Designing an antibody Fv against Cmr5

The target is Cmr5 from Halanaerobiales, a protein associated with type III-B CRISPR systems. The site is a largely helical surface that mixes hydrophobic side chains with lysines and arginine.

Target sequence: MENKNVSLQISAYSYKCITEISDKKYKAKYKTIAKKLGQMILKNGLIQTLVFLHSKNKDEHKQLIKHLVKWWEKTSRLDGSLVTKEIDYEDEEMSTANQKALEKVTQLSSKNYKLYTKESLKLSIWLARLADGMIADEE

Starting Fv: VH: EVQLEESGPELVKPGASVKISCKASGYDLSDYPINWLRQKPGQGLEWIGWVVGEFDEYNEKFKDKATLTADTSSSIVYMHLSSLTSDDNAVYFCTRQDDTGTLEYWGEGTLLTVSS VL: DILMTQTPLSLPVSLGDQASISCRSSQSLLIYNDLTFLEWYLQKPGQSPTLLIYKLSIRYSGVPDRFSGSGSGTDFTLKISRVEAEDLGVYYCFQGFQEPYTFGAGTKLEVK

Predicted starting complex, target first:
């Protein structure tokens, strides 16, 4: 009587993420950074990407980190508890929760780090696609 | 001026392995995944998997058949196919997946013939 | 897995005719009201496939305006308003929406 095999589609999750920010003043800035996320991860790695986003710490950066962390928690392709077990975005400031997540990512085994990085790349592609299609550019 | 240049045709014996290459030019190989597809004679296209940098993903159907690697310094992607049989007779394409998720640039295909 | 079913498998036409190719997905490819991640590719004999249409209805750069894509969440159509000799080949619908990525079986557009 195990876990039900409930597979959350990355596209559905990404749609929810973009909808959440679509009425925010920072939506165009989120779109800009979301479209760069994949290349940042590929060129600099997941940890350095998270450090950069966290160091900037504006609303768009904080929300993007949260979207990554919540994906790690929800996807059936990861053991998200390695990072998210003691993190609760409902009870904590977003910056504090994001800092805890970054610290946990630095503690992942080499094997798990690679899996988290792959999932983050896959999410970045979908966030870019949906941001491009759903968020107008700032002019 | 993005180009993908695949290695030439391969003729191999059953049970052998083969390594097909795809050389990328006009962009940084680490920026976009390379996907591999198979097209058996007279049939449609099947997705095998993708690779970018150290990361790869496979169609479950091919996980025990294909291994994808990238050599970013030489700008070459490789597909290793093992334990070949006549069922592996096909043309194999590499194609670059861009930011929109589309398969915009294609290699010319590598014909693999497995014969006794 | 998302199954992509194309009809017809063979479509003989006279040059200058309108052609219409159908594709049906086993799951919706619609994300938002007007965002549908469906693509069309043309493969000419002895060549690699080339991108024609993405996001349901957007023509790729350099694709003539006689090609148009349309549809709903699971039912899609590629139309060619005036078939030219250079349009002959096999047309594939494709979803890169959910892994494993899948193609339709193809529709061969050929001269009657």

Residues are numbered sequentially along each chain, not by an antibody numbering scheme. Every structure here, and every gain, loss or tie, is computed rather than measured. Each mutant is built from and compared with the template, the best design so far.

1. Assuming the binder acquires heavy-chain S30Y, the complex is predicted to be more stable. The serine in CDR-H1 only grazes target L42, whereas tyrosine packs against both L42 and K43. Its ring probably helps by covering the leucine and the aliphatic stem of the lysine. This mutant becomes the template.

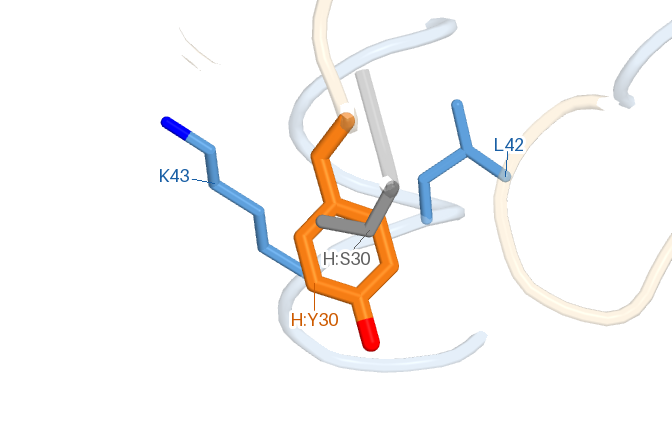
Heavy-chain S30Y beside target L42 and K43, with the old side chain in gray, the new one in orange and target residues in blue. The close-ups each come from a single predicted structure, whose polar contacts are dashed; a bond that most other predictions lack is treated as absent in the text.

2. If light-chain F97I goes ahead, the mutant is expected to roughly match the template. In CDR-L3, phenylalanine rests on target S11, while isoleucine rests on target W126, and light-chain I31 loses its packing on target Y15. One hydrophobic arrangement seems about as good as the other. The template keeps F97.

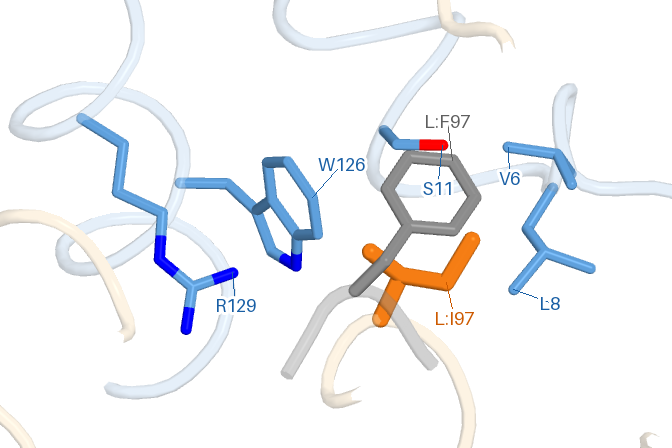
Light-chain F97I with target V6, L8, S11, W126 and R129.

3. The prediction for light-chain I31W is a large loss in affinity. The CDR-L1 isoleucine fits against target S11 and Y15. With tryptophan, no reliable binding pose emerges, so its contacts cannot be described. The indole may simply be too large for the space. I31 stays.

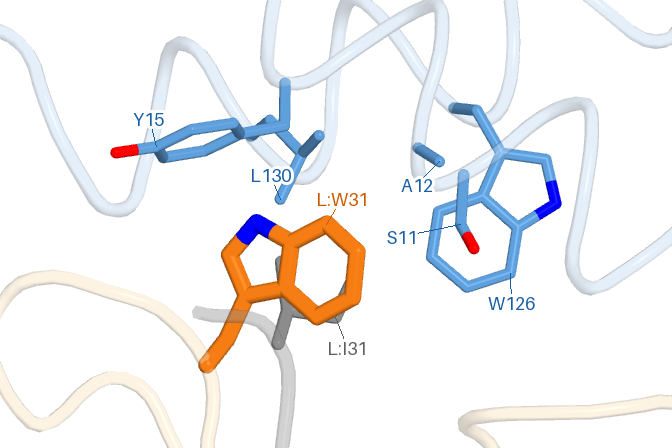
Light-chain I31W with target S11, A12, Y15, W126 and L130.

4. The binder with heavy-chain D99Q is predicted to outbind the template. This CDR-H3 residue makes only glancing contacts, with target K35, A128 and R129 as aspartate and with K35, R129 and D132 as glutamine. These do not explain the gain, although removing a negative charge near target D132 could help. Q99 is carried forward.

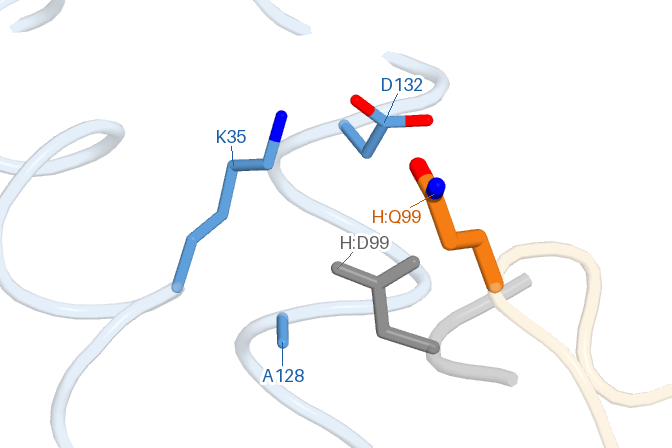
Heavy-chain D99Q with target K35, A128 and D132.

5. Relative to the template, heavy-chain D56Y with light-chain S28Y+D34W+Q98H greatly weakens the modelled association. Heavy-chain position 56 keeps its backbone hydrogen bond to target K118. Light-chain positions 28 and 34, previously without steady contacts, now brush target L8 and pack on target M134, respectively. Light-chain H98 trades the glutamine's hydrogen bond to target Q9 for packing on S7, and heavy-chain W50 comes away from target K122. No single mutation can be blamed, and none is kept.

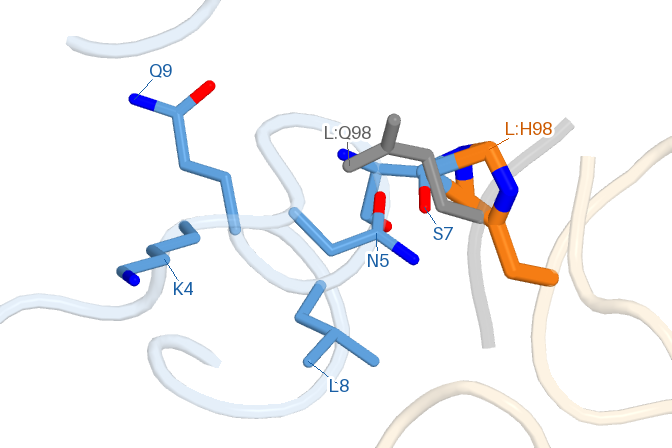
Light-chain Q98H with target K4, N5, S7, L8 and Q9.

6. The heavy-chain Y30A mutant is computed to be a weaker binder than the template. Alanine scarcely reaches target L42 and gives up the ring's packing on L42 and K43. Heavy-chain W50 also leaves target K122, while heavy-chain E54 and light-chain Q98 gain packing on target K114 and S7, respectively. Like the original serine, alanine appears too short to cover the L42 patch. Y30 is retained.

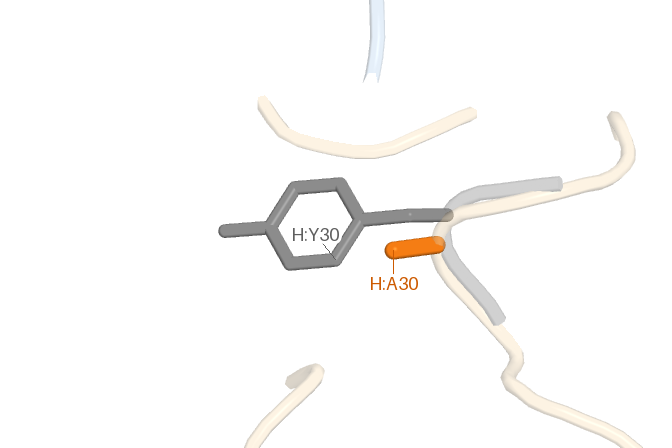
Heavy-chain Y30A, with the old binder laid onto the new pose and no target residue close enough to be drawn.

7. With heavy-chain G53Q, the complex is expected to be more stable. Glycine in CDR-H2 has only a marginal contact with target L42. Glutamine packs on that leucine and hydrogen-bonds to its backbone, a plausible source of the gain.

Neighboring contacts shift too. Heavy-chain D31 gains packing on target K43, and heavy-chain E54 gains packing and a backbone hydrogen bond with target K114. Heavy-chain D28 loses its salt bridge to target K43, and heavy-chain W50 and F55 lose packing on target K122 and L42, respectively. Q53 joins the template.

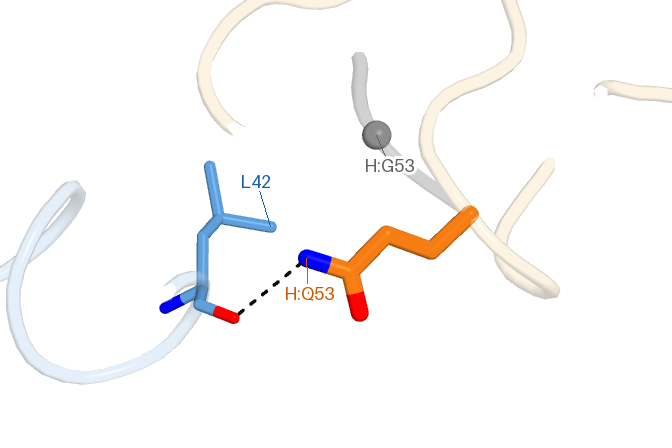
Heavy-chain G53Q with target L42.

8. If light-chain G96N is introduced, predicted binding stays about level with the template. The CDR-L3 glycine already makes a backbone hydrogen bond to target R129. Asparagine preserves it and adds hydrogen bonding through its side chain, which may only repay the cost of taking the amide out of water. The template keeps G96.

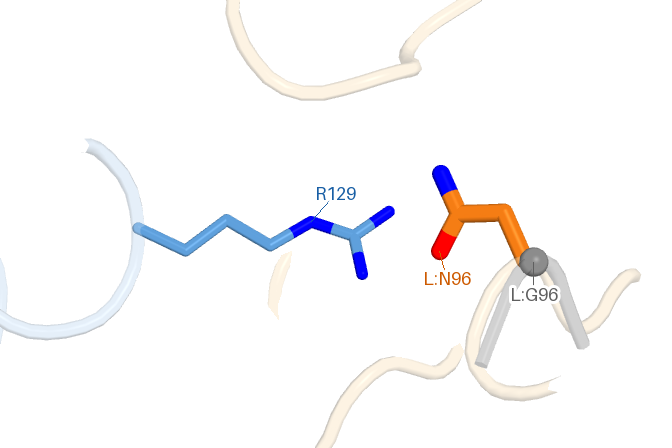
Light-chain G96N with target R129.

9. For heavy-chain D31L, the forecast is a gain in affinity. Aspartate packs on target K43 and forms a salt bridge with it. Leucine gives up the charge pair but packs on both target L42 and K43. An exposed salt bridge is often worth little, because water solvates both partners well, so covering nonpolar surface is probably the better use of this position. L31 is carried forward.

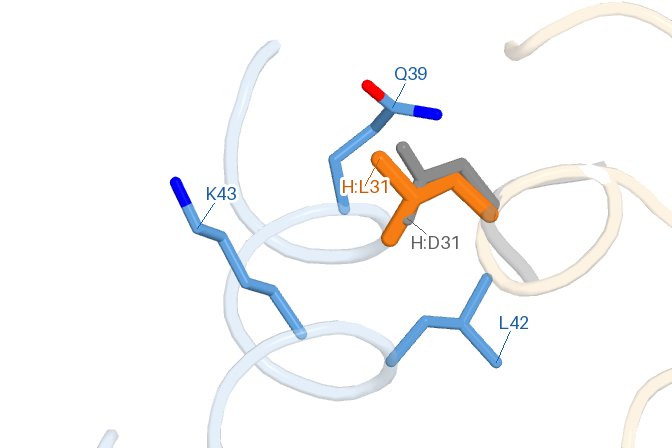
Heavy-chain D31L with target Q39, L42 and K43.

10. The binder with light-chain Y32A roughly matches the template in predicted affinity. Both tyrosine and alanine pack on target Y15, which suggests that the CDR-L1 ring is dispensable for this contact. Light-chain Q98 loses its hydrogen bond and packing with target N5, at no evident net cost. The template is unchanged.

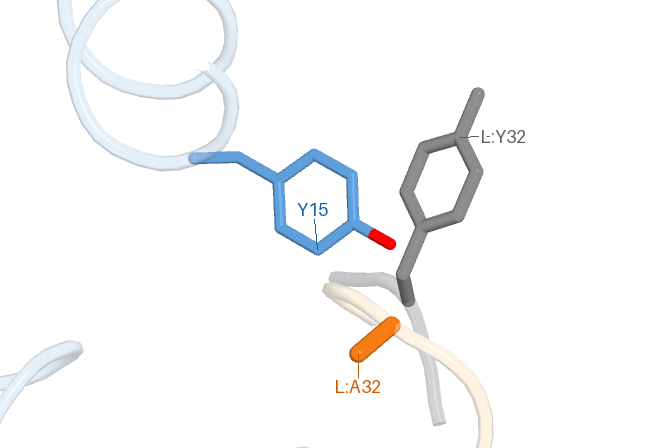
Light-chain Y32A with target Y15.

11. Compared with the template, heavy-chain L31W sharply weakens the computed association. Tryptophan keeps the packing on target L42 and K43 and extends it to Q39. Heavy-chain Y30 gains a hydrogen bond to the backbone of target L42, and heavy-chain W50 regains target K122. However, heavy-chain T100 loses packing on target R129, and light-chain Q98 loses its hydrogen bond to target N5.

The local contacts do not account for so large a drop. The bulky ring may shift how the whole Fv sits. L31 stays.

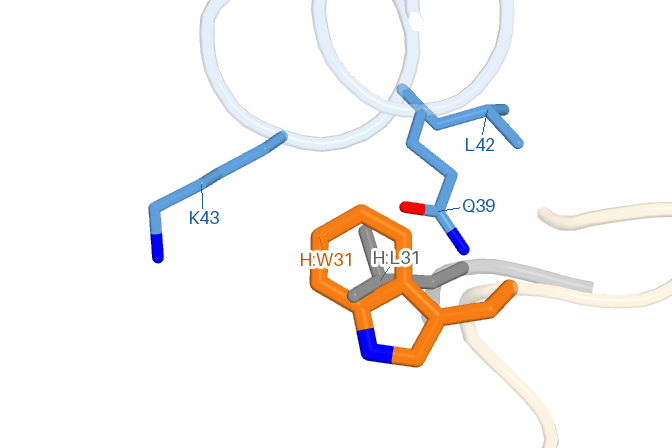
Heavy-chain L31W with target Q39, L42 and K43.

12. The heavy-chain E54D mutant is predicted to be neither a stronger nor a weaker binder. The shorter CDR-H2 acid keeps the backbone hydrogen bond to target K114 and replaces packing on it with a salt bridge. Heavy-chain E57 loses packing on target K118, and light-chain Q98 on target N5. The changes appear to balance, and E54 remains.

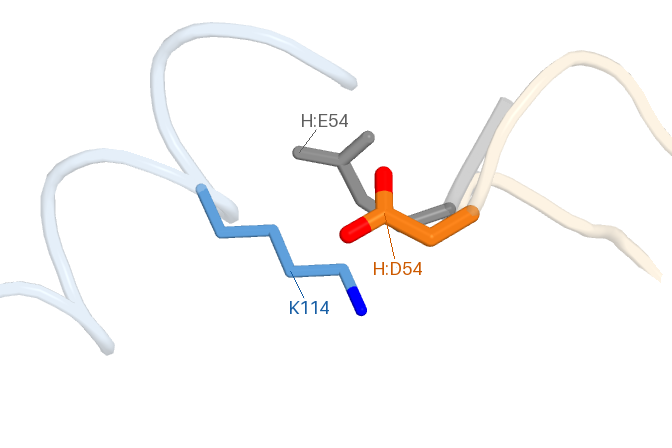
Heavy-chain E54D with target K114.

13. Assuming the binder takes on heavy-chain Y32T, the modelled complex is less stable. This CDR-H1 tyrosine lightly touches target Q39 and L42, and threonine only L42. The larger changes are nearby: heavy-chain Y30 and L31 both lose packing on target L42, and heavy-chain E57 loses it on target K122. The ring may hold the loop in position for its neighbors. Y32 is kept.

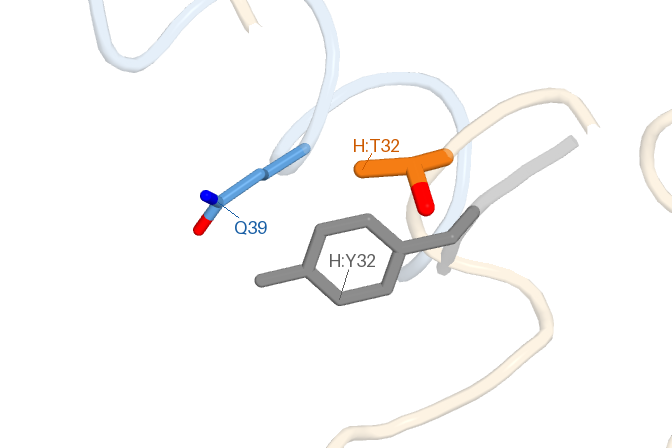
Heavy-chain Y32T with target Q39.

14. If heavy-chain E54M goes ahead, the mutant is expected to bind about as well as the template. Methionine reproduces both the packing and the backbone hydrogen bond with target K114. The negative charge therefore seems unnecessary, even beside a lysine. The template keeps E54.

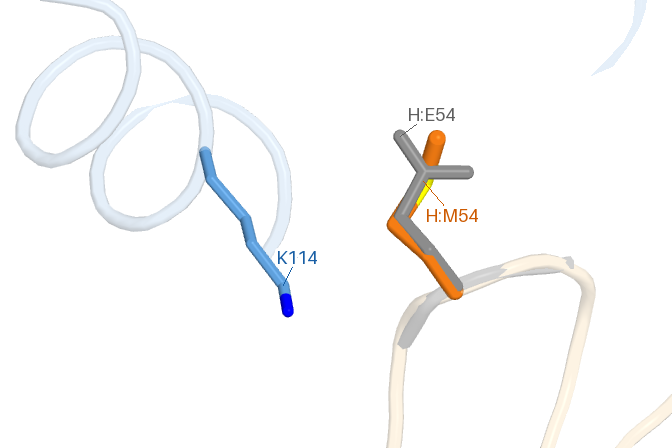
Heavy-chain E54M with target K114.

15. The prediction for heavy-chain E54Y is no real difference in affinity. Tyrosine makes the same kinds of contact with target K114, while light-chain Q98 loses its hydrogen bond to target N5. Acidic, aliphatic and aromatic residues all serve at position 54, consistent with a backbone interaction that depends little on the side chain. E54 again stays.

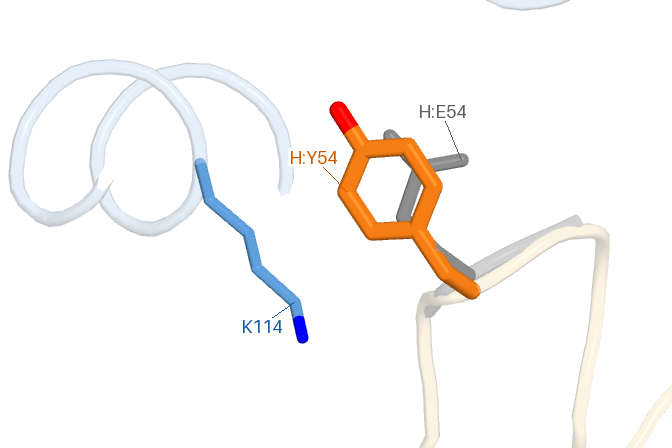
Heavy-chain E54Y with target K114.

16. The binder with heavy-chain Y32G is computed to underperform the template. Glycine retains only a faint contact with target L42. Heavy-chain L31 slips from target L42 and K43 onto Q39, and heavy-chain E54 loses its backbone hydrogen bond to target K114. As with threonine, removing the ring disturbs its neighbors, which supports a role in bracing the loop. The template is unchanged.

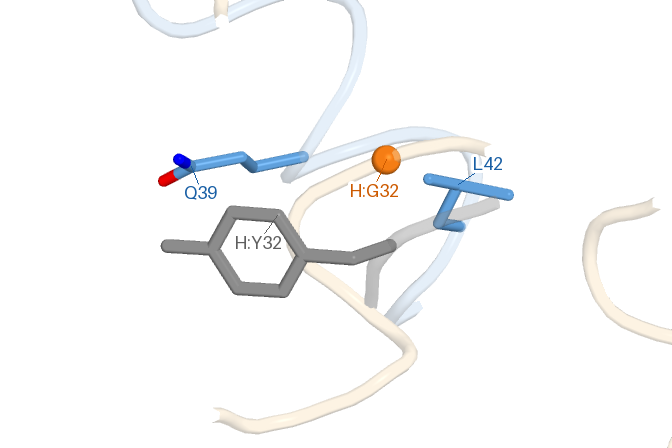
Heavy-chain Y32G with target Q39 and L42.

17. Relative to the template, heavy-chain Y30A+P33I+F55L with light-chain G96N strengthens the predicted association. In the heavy chain, I33 packs on target L121, where proline had no steady contact. L55 keeps target K114 and K118 but releases T117 and L121, and A30 gives up packing on target L42 and K43. Heavy-chain Q53, E54 and E57 lose packing on target L42, K114 and K118, respectively. Light-chain N96 again adds side-chain hydrogen bonding to target R129.

I33 may take over L121 from the phenylalanine, but no mutant isolates that effect. In earlier templates, Y30A alone was unfavorable and G96N alone was neutral, so the gain can be assigned only to the combination. All four mutations are kept.

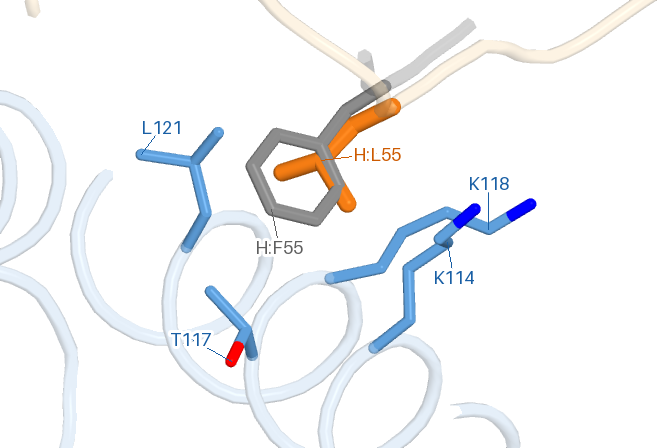
Heavy-chain F55L with target K114, T117, K118 and L121.

This mutant is the best design overall, with a confidently modelled interface and far better predicted binding than the starting Fv. It differs from the start by heavy-chain S30A+D31L+P33I+G53Q+F55L+D99Q and light-chain G96N.

Final Fv: VH: EVQLEESGPELVKPGASVKISCKASGYDLALYIINWLRQKPGQGLEWIGWVVQELDEYNEKFKDKATLTADTSSSIVYMHLSSLTSDDNAVYFCTRQDQTGTLEYWGEGTLLTVSS VL: DILMTQTPLSLPVSLGDQASISCRSSQSLLIYNDLTFLEWYLQKPGQSPTLLIYKLSIRYSGVPDRFSGSGSGTDFTLKISRVEAEDLGVYYCFQNFQEPYTFGAGTKLEVK

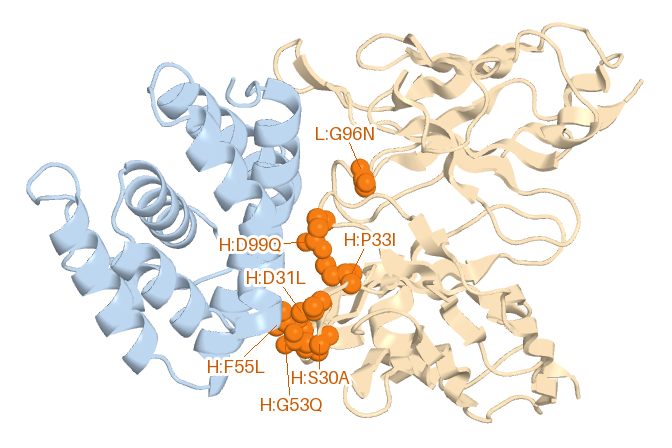
The final complex, with the target in pale blue, the binder in pale orange and side chains that differ from the start as orange spheres.

The predictions favor close packing around target L42 and K43. Heavy-chain position 31 does best with leucine, Q53 supplies an amide that reaches the target backbone, and V52 adds hydrophobic contact. Heavy-chain Y32 appears to support this arrangement. Tyrosine at heavy-chain 30 beats smaller residues in single comparisons, though the final combination does without it. Heavy-chain 99 prefers neutral glutamine to aspartate.

Along the helix bearing target K114 to K122, the favored design uses hydrophobic heavy-chain I33, W50 and L55, with E57 forming salt bridges to K118 and K122. Heavy-chain 54 accepts varied side chains. Light-chain I31, L35, F37 and F97 cover the surface formed by target S11, Y15, W126 and L130. Light-chain N96 and heavy-chain T100 hydrogen-bond to target R129, and light-chain K55 and E99 pair with target D132 and K122, respectively. Many of these contacts are seen in the model but never tested singly.

The predictions argue against tryptophan at position 31 of either chain, against shrinking heavy-chain Y32, and against the combined aromatic substitutions of mutant 5. They favor moderately sized side chains that fit the surface, and an added salt bridge or hydrogen bond does not by itself ensure a predicted gain.